Designing a minibinder for the methyltransferase ash1l

The target is the histone-lysine N-methyltransferase ash1l from Phytophthora oleae, or possibly one domain of it.

Target sequence: MQLKPNDAPKKPVLWPSDVVEICGQRNLDGIKFADTGRLGKCTCEGECYAFECMNSLSDTYCVKANCALGGQCGNSTRTFEYLRLFKTVHTGIGVFTTRSIDCGLNIAECCGELEPYEGVNGANEGRVPLKQTTGYSLLLSTRAVRRKDNFVYIEPFKYGNIGRYVNHACEPNCELREVRYRTQVRVVILTLRAIEANEEITVRYAGQLWFSCMCATCIA

Starting binder, 64 residues: MKLTLEEVKKEFELNDDHFEFVKEYFEYYKKKNPDVEFESEDGRLFITGPLEGERIRIPVARKK

The two are predicted to dock like this:
């Protein structure tokens, strides 16, 4: 009998002991980003959806100061409370939701250590970051200010949050979005469609995969 | 390359509220630095220019 990824049993797991759980970016190197100002205030009613919230359309996350809903909304950086860790046979630990989720909501931040790297010369005289990702690191598109090593990664290897366990799929139900407010730059996980209860949360990893993809699309 | 506010409203199909949002951002940064401009890439609209010694790109709209 041939096992399929969607038929594999899921078993809930506790937070793994080899990762220190954090609630925001760990910034020991004092990385700073340019201050984008206190511009924009959304006028959303009920919820801040990515396709209509003015803050979301400008890659600005909602906080109390810029949000009609006081920052308690789908365009904040808070974690959706019904996300859980599960273990599957094909992908190891993954993230699943126990409740349905609308399209267009931020459901978690991707937290880790902010690590600065120097750019090196690359093709076409552009600069490319020195560090190459190994599947967990996230390269920010925003550069740090007032430093030579101004490429910045979020590295969730030792310090991270639930976002580090979100697996890759070739046709994911979420995407990673770099968002900002004032001097803060963050990466959130945004739903691309409605997600059903007990569905795995997935994103598309950037770059070339270093492992064979076992998502439902690739196995099918 | 040098899109006007009127051109961006049409190209990105901004309703009046979104247009005023984009205008507020653009005028704020344009006042700080006259080299600030709109740039369009891959269906997204950015305000670009110098800020604190780096060239920044502030997204303000995307095509539907």
């Amino acid at each position: 009998m041939q096992l399929k990824p969607n038929d594999a049993p899921k078993k809930p797991v506790l937070w793994p002991s080899d990762v220190v759980e954090i609630c925001g970016q760990r910034n020991l190197d004092g990385i700073k980003f340019a201050d984008t100002g206190r511009l924009g205030k959304c006028t959303c009613e009920g919820e801040c959806y990515a396709f209509e919230c003015m803050n979301s359309l400008s890659d600005t996350y909602c906080v109390k100061a810029n949000c009609a809903l006081g920052g308690q909304c789908g365009n904040s950086t808070r974690t959706f409370e019904y996300l859980r860790l599960f273990k599957t046979v094909h992908t190891g630990i993954g993230v699943f939701t126990t409740r349905s989720i609308d399209c267009g909501l931020n459901i978690a931040e991707c937290c880790g250590e902010l690590e600065p790297y120097e750019g090196v010369n690359g093709a076409n005289e552009g600069r490319v970051p020195l560090k190459q990702t190994t599947g967990y690191s996230l390269l920010l598109s925003t550069r740090a200010v007032r430093r030579k090593d101004n490429f910045v990664y979020i590295e969730p290897f030792k310090y991270g949050n639930i976002g580090r366990y979100v697996n890759h799929a070739c046709e994911p139900n979420c995407e990673l979005r770099e968002v900002r407010y004032r001097t803060q730059v963050r990466v959130v996980i945004l739903t691309l469609r409605a997600i059903e209860a007990n569905e795995e949360i997935t994103v598309r990893y950037a770059g070339q995969l270093w492992f064979s993809c076992m998502c439902a699309t690739c196995i099918a | 390359m040098k899109l006007t506010l009127e051109e961006v409203k049409k190209e990105f199909e901004l309703n009046d509220d979104h247009f005023e949002f984009v205008k507020e951002y653009f005028e704020y940064y344009k006042k700080k630095n006259p080299d600030v401009e709109f740039e369009s890439e891959d269906g997204r609209l950015f305000i670009t220019g110098p800020l604190e010694g780096e060239r920044i790109r502030i997204p303000v709209a995307r095509k539907k």

The site on the target spans a loop from Ala34 to Lys41, a helical patch around Met54 and Ser58, and neighbours including Arg143, Val145 and Arg180. The binder meets it with its second helix, two strands and a loop. All structures and outcomes here are computed, and none is measured. Each round mutates the current lead, initially the starting binder, and is judged against it.

Is the Tyr28Met and Glu52Lys variant predicted to be the better binder? No, it is predicted to be far worse. Tyr28, in the second helix, rests on target Leu39, while the loop residue Glu52 touches target Ala34 and hydrogen-bonds to the backbone of target Asp35. The variant has no reliable placement, and either the lost ring or the reversed charge could be responsible.

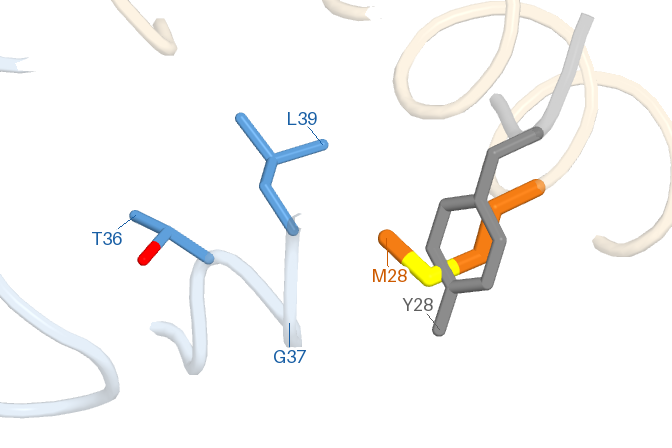
Tyr28Met near target Thr36, Gly37 and Leu39, with the old side chain gray, the new one orange and target residues blue. Only one of the repeated predictions is pictured each time, with dashes for its possible hydrogen bonds; the text counts only contacts that most of the models share.

Hypothetically, would Tyr29Ala with Leu51Asn make binding worse or better? Far worse, the prediction says. Helical Tyr29 lies against target Thr36 and Leu39 and hydrogen-bonds to that threonine's backbone, while Leu51, in the second strand, covers target Ala34. Both mutations remove nonpolar surface, which may explain why the variant finds no settled position.

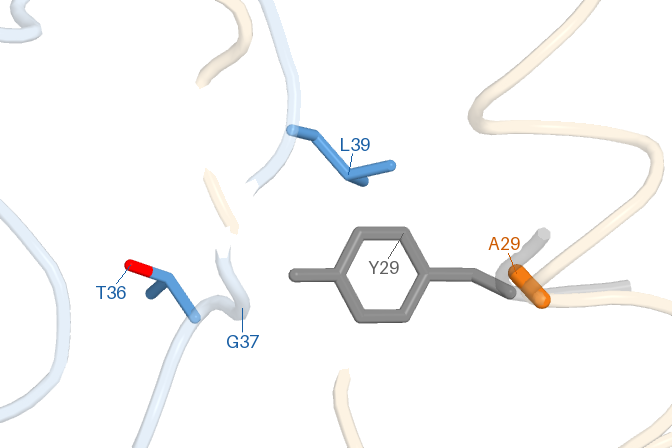
Tyr29Ala, overlaid on the lead's pose, near target Thr36 and Leu39.

Do Glu52Arg and Glu54Pro make the binder stick better? No, predicted binding is much poorer, with no dependable pose. Arginine replaces the glutamate that bonds to target Asp35's backbone. Glu54, in the third strand, touches target Val145, and proline there could distort the strand.

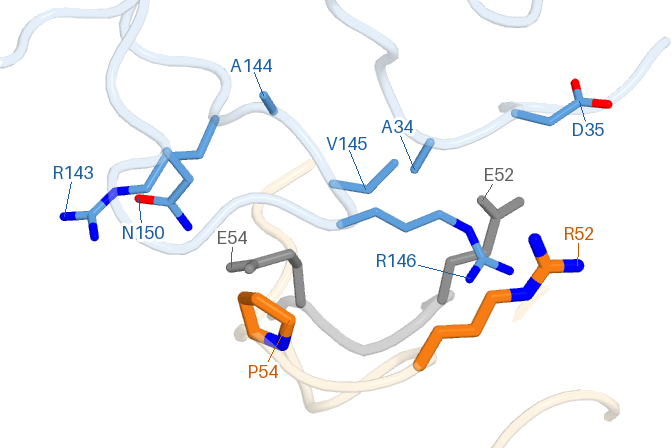
Glu52Arg and Glu54Pro near target Ala34, Asp35, Arg143 and Val145.

Is a colleague right that the Tyr25Ile and Ala61Ile variant binds more poorly? Yes, it is predicted to be worse. Helical Tyr25 leans on target Leu39, and Ala61, in the third strand, only grazes target Leu57. The new placement is uncertain, but branched isoleucine may be a poor substitute for a flat ring, or too bulky at position 61.

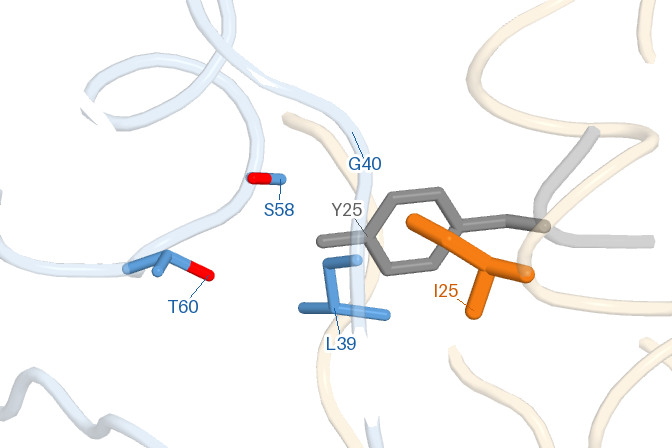
Tyr25Ile near target Leu39, Gly40, Ser58 and Thr60.

With Phe21Asn and Val60Thr, is binding tightened or loosened? Greatly loosened, by the look of the prediction, which gives no firm pose. Helical Phe21 sits against target Gly40, Met54 and Ser58, whereas Val60, in the third strand, merely brushes target Leu57 and Ser58. Losing the ring seems the likelier cause, though the mutations are not separated.

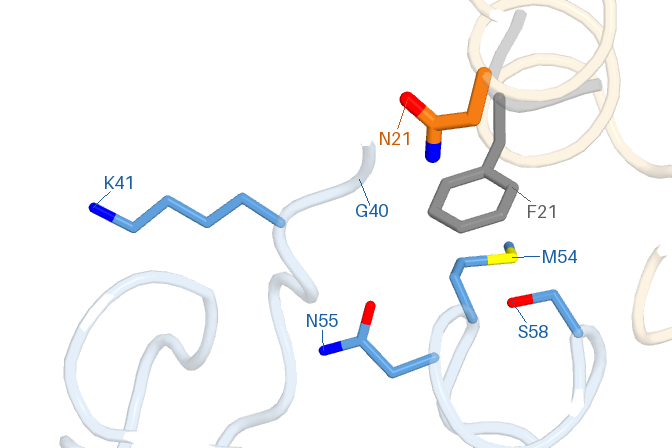
Phe21Asn, overlaid on the lead's pose, near target Gly40, Met54 and Ser58.

How does Tyr29Ala with Glu54Asp compare with the current lead? Its predicted affinity falls short, and its position is unresolved. Alanine again removes the ring and hydroxyl that meet target Thr36, and aspartate shortens the side chain facing target Val145. Two setbacks with Tyr29Ala suggest, without proving, that this tyrosine matters.

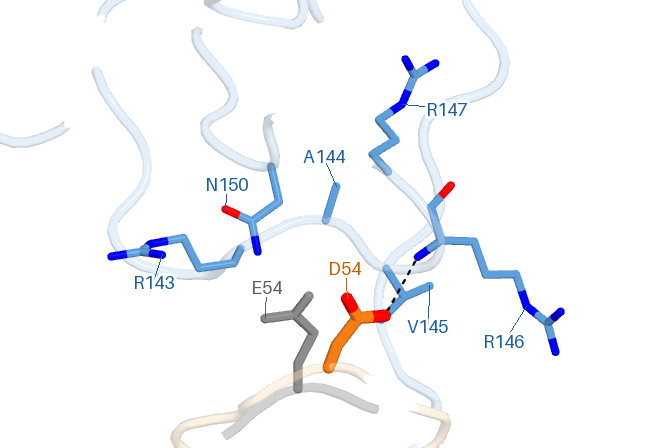
Glu54Asp near target Arg143, Val145 and Asn150.

Is the Asp17His and Arg57His variant predicted to be the better binder? No, far worse, with no convincing placement. Asp17, in the second helix, scarcely reaches target Met54, and Arg57, in the third strand, has no lasting target contact. The contacts do not explain this result.

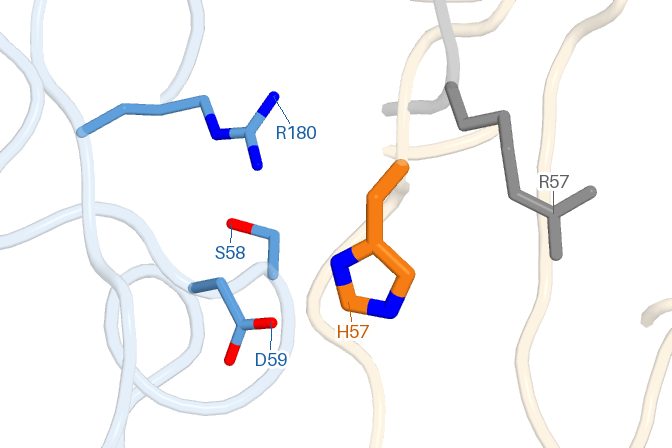
Arg57His, overlaid on the lead's pose, near target Ser58, Asp59 and Arg180.

Would Phe21Tyr with Arg62Glu make binding worse or better? Far better, as predicted, and this becomes the current lead. Tyr21 keeps the ring's contacts, adds target Lys41 and Asn55, and hydrogen-bonds to target Asn55 and the backbone of target Met54. In the third strand, Arg62 lay near the like-charged target Arg177, whereas Glu62 just skims target Leu57. New hydrogen bonds and relief of repulsion may both help. Elsewhere, binder Asp17 now meets target Thr43, and binder Pro59's backbone bonds to target Ser58.

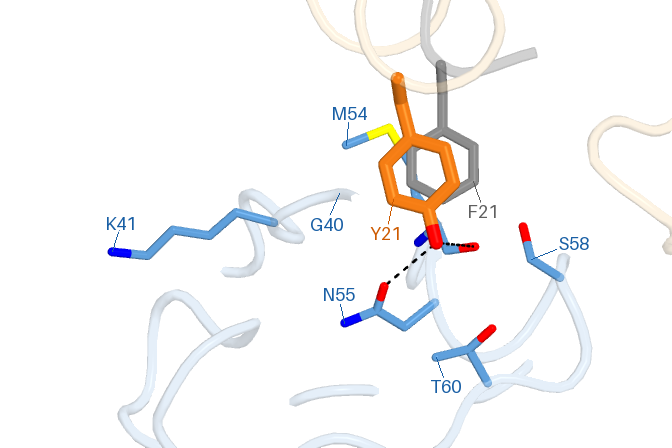
Phe21Tyr near target Gly40, Lys41, Met54, Asn55 and Ser58.

Do Tyr21Leu and Pro59Ile make the binder stick better? No, predicted binding is far worse and the pose unreliable. Leucine cannot form Tyr21's side-chain hydrogen bonds or match its flat surface. Replacing Pro59 may also reshape the third strand where it meets target Ser58 and Asp59.

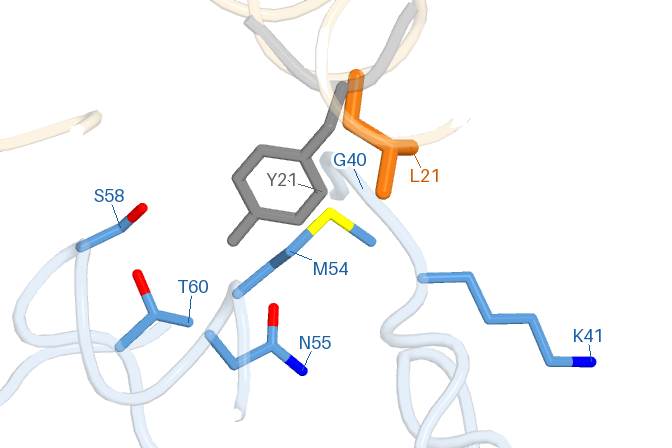
Tyr21Leu, overlaid on the lead's pose, near target Gly40, Met54, Asn55 and Ser58.

Is a colleague right that the Tyr29Leu and Leu51Ser variant binds more poorly? Yes, far more poorly in the prediction, with no clear placement. Leucine is hydrophobic but lacks the hydroxyl to bond with target Thr36's backbone, and serine offers little to cover target Ala34. Either loss could matter.

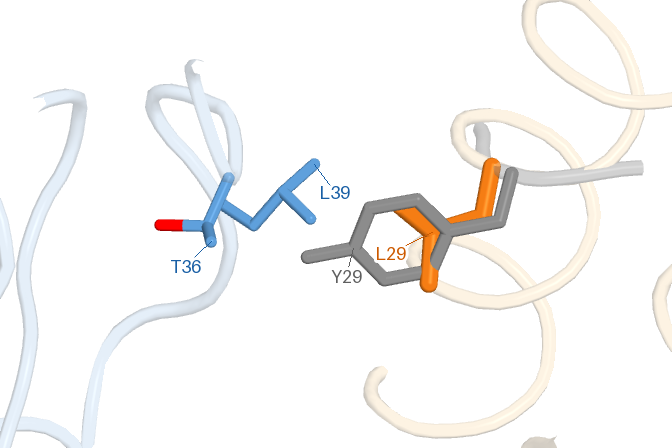
Tyr29Leu, overlaid on the lead's pose, near target Thr36 and Leu39.

With Tyr21Gln alone, is binding tightened or loosened? Sharply loosened, the model suggests, and no pose is trustworthy. Glutamine can hydrogen-bond, but it lacks the ring that lies between target Gly40, Met54 and Ser58. Since phenylalanine also supports a bound pose, the ring appears to be the basic requirement.

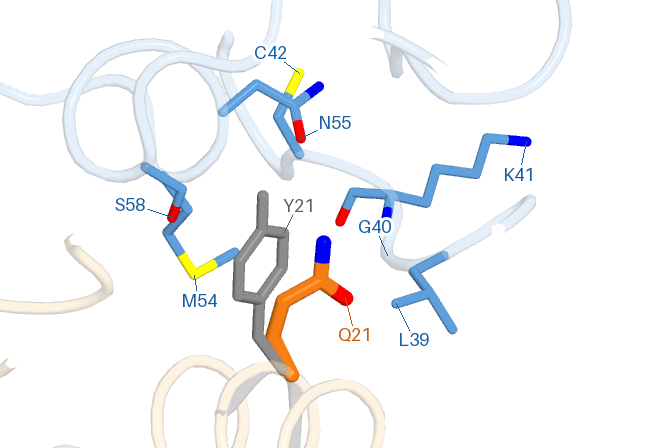
Tyr21Gln, overlaid on the lead's pose, near target Gly40, Met54, Asn55 and Ser58.

How does Ala61Arg compare with the current lead? Its predicted affinity falls far short, and its placement is doubtful. Ala61 makes no steady contact with the target in this lead, so the contacts leave the result unexplained. A larger side chain might disturb the binder's own fold.

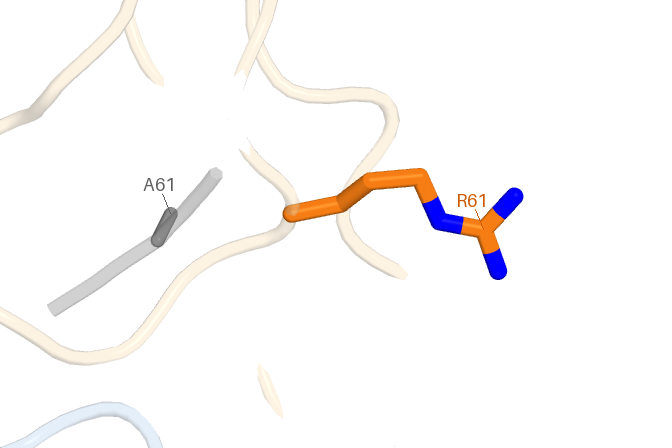
Ala61Arg, overlaid on the lead's pose, with no target residue close enough to draw.

Is the Glu54Lys and Ile58Val variant predicted to be the better binder? No, much worse, with no secure pose. Glu54 now rests on target Arg143 and hydrogen-bonds to target Asn150, so lysine could be repelled by the arginine. Ile58, on the same strand, lightly touches target Ser58 and Arg180, and valine shortens its reach.

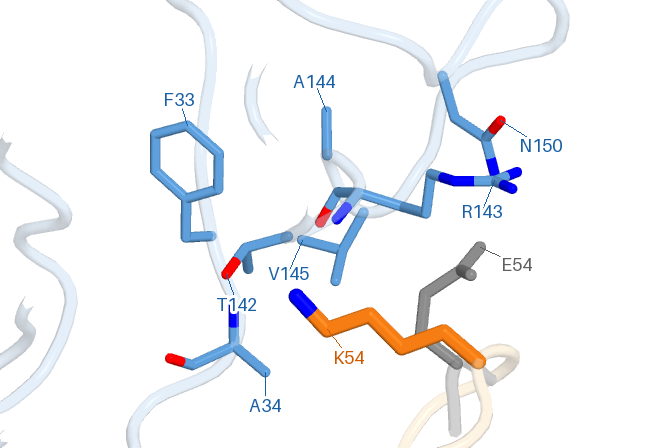
Glu54Lys, overlaid on the lead's pose, near target Arg143, Val145 and Asn150.

Would Tyr25Phe make binding worse or better? Better, by prediction, and it becomes the current lead. Tyr25 touched target Leu39 and hydrogen-bonded to target Thr60. Phe25 gives up that bond but lies against both target Leu39 and Gly40, suggesting that the ring seats better without its hydroxyl. Binder Tyr21 gains a hydrogen bond to target Ser58, and binder Leu51 and Ile58 now meet target Thr36 and Ser58 respectively. Binder Asp17's packing on target Thr43 and binder Pro59's backbone bond are lost.

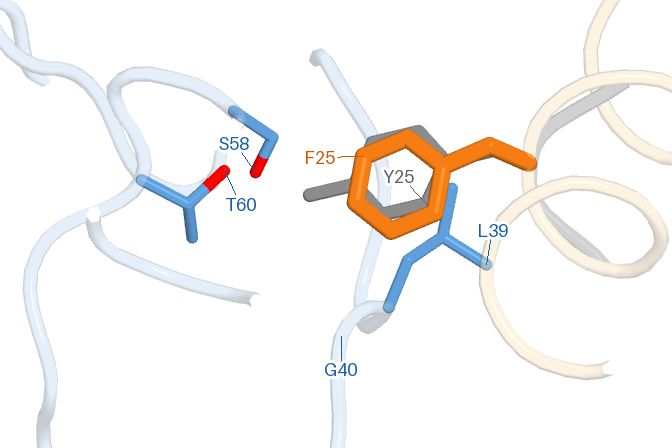
Tyr25Phe near target Leu39, Gly40, Ser58 and Thr60.

Do Asp17Asn and Ala61Arg make the binder stick better? No, predicted binding is far worse, with no dependable placement. Asp17 only brushes target Thr43 and Met54, and Ala61 still lacks steady contact. Ala61Arg was very damaging alone, making it the likelier cause.

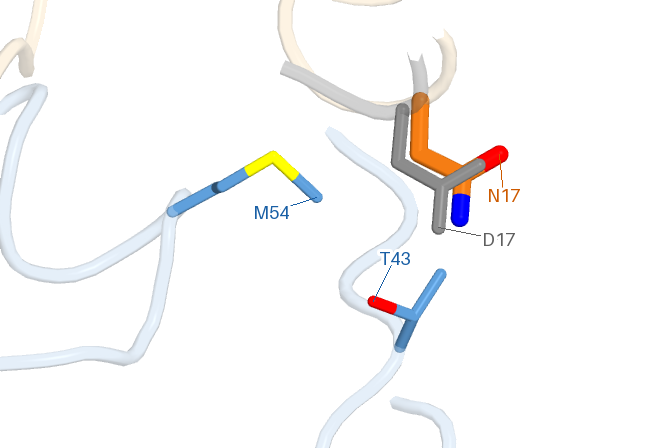
Asp17Asn, overlaid on the lead's pose, near target Thr43 and Met54.

Is a colleague right that the Asp17Asn and Glu54Val variant binds more poorly? No, it is predicted to bind more strongly and becomes the current lead. Val54 gives up glutamate's hydrogen bond to target Asn150 but nestles against target Val145 as well as Arg143, and binder Ile58 shifts from target Ser58 to Arg180. Valine suits both a strand and a nonpolar neighbour. Asn17 only grazes target Met54, though it may share the credit.

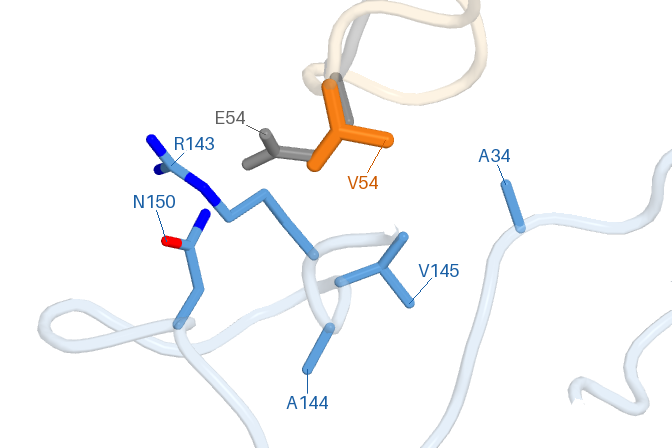
Glu54Val near target Arg143, Ala144, Val145 and Asn150.

With Glu52Lys and Val60Ser, is binding tightened or loosened? Greatly loosened, according to the prediction, which leaves the pose uncertain. Glu52 still meets target Ala34 and the backbone of target Asp35, while Val60 barely reaches target Leu57. Every positive replacement for Glu52 has fared badly, but always alongside another mutation.

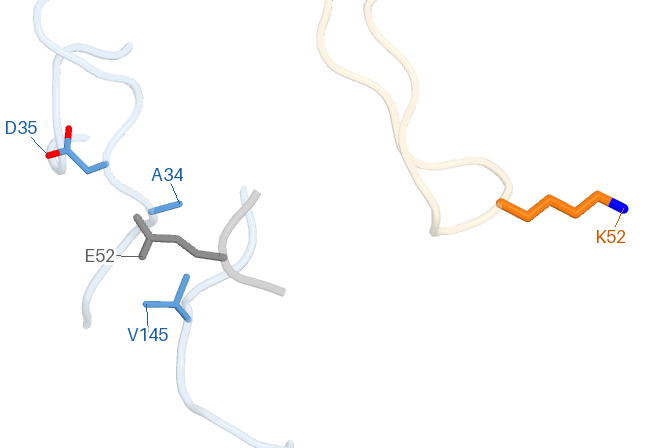
Glu52Lys, overlaid on the lead's pose, near target Ala34, Asp35 and Val145.

The best design carries Asp17Asn, Phe21Tyr, Tyr25Phe, Glu54Val and Arg62Glu. It is predicted to bind far better than the starting binder, with a confidently modelled interface.

Final sequence: MKLTLEEVKKEFELNDNHFEYVKEFFEYYKKKNPDVEFESEDGRLFITGPLEGVRIRIPVAEKK

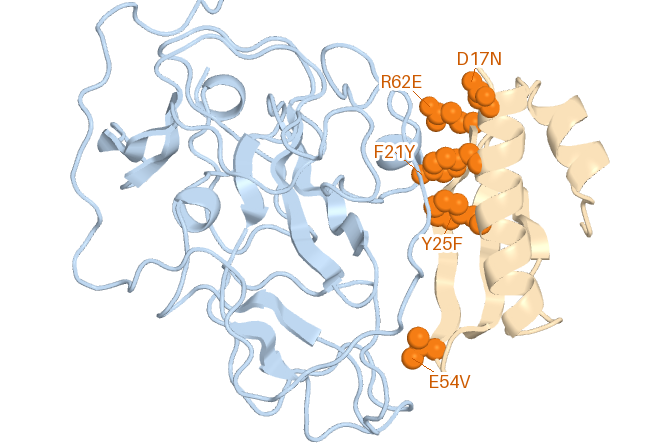
The final complex, with the target pale blue, the binder pale orange and side chains that differ from the start as orange spheres.

The predictions favor a row of aromatic side chains on the binder's second helix. Tyr21 packs and hydrogen-bonds around target Met54, Asn55 and Ser58. Phe25, Tyr28 and Tyr29 gather around target Leu39, with position 25 better off without a hydroxyl and Tyr29 bonding to target Thr36's backbone. Beyond the helix, they favor hydrophobic Leu51 and acidic Glu52 by target Ala34, a compact nonpolar Val54 by target Val145, and Ile58 and Pro59 against target Arg180 and Ser58 respectively.

They disfavor losing the ring at binder position 21 and placing arginine at 61. More tentatively, because the mutations came in pairs, they discourage non-aromatic residues at 25, 28 and 29, polar ones at 51 and 60, and positive charge at 52, 54 and 62.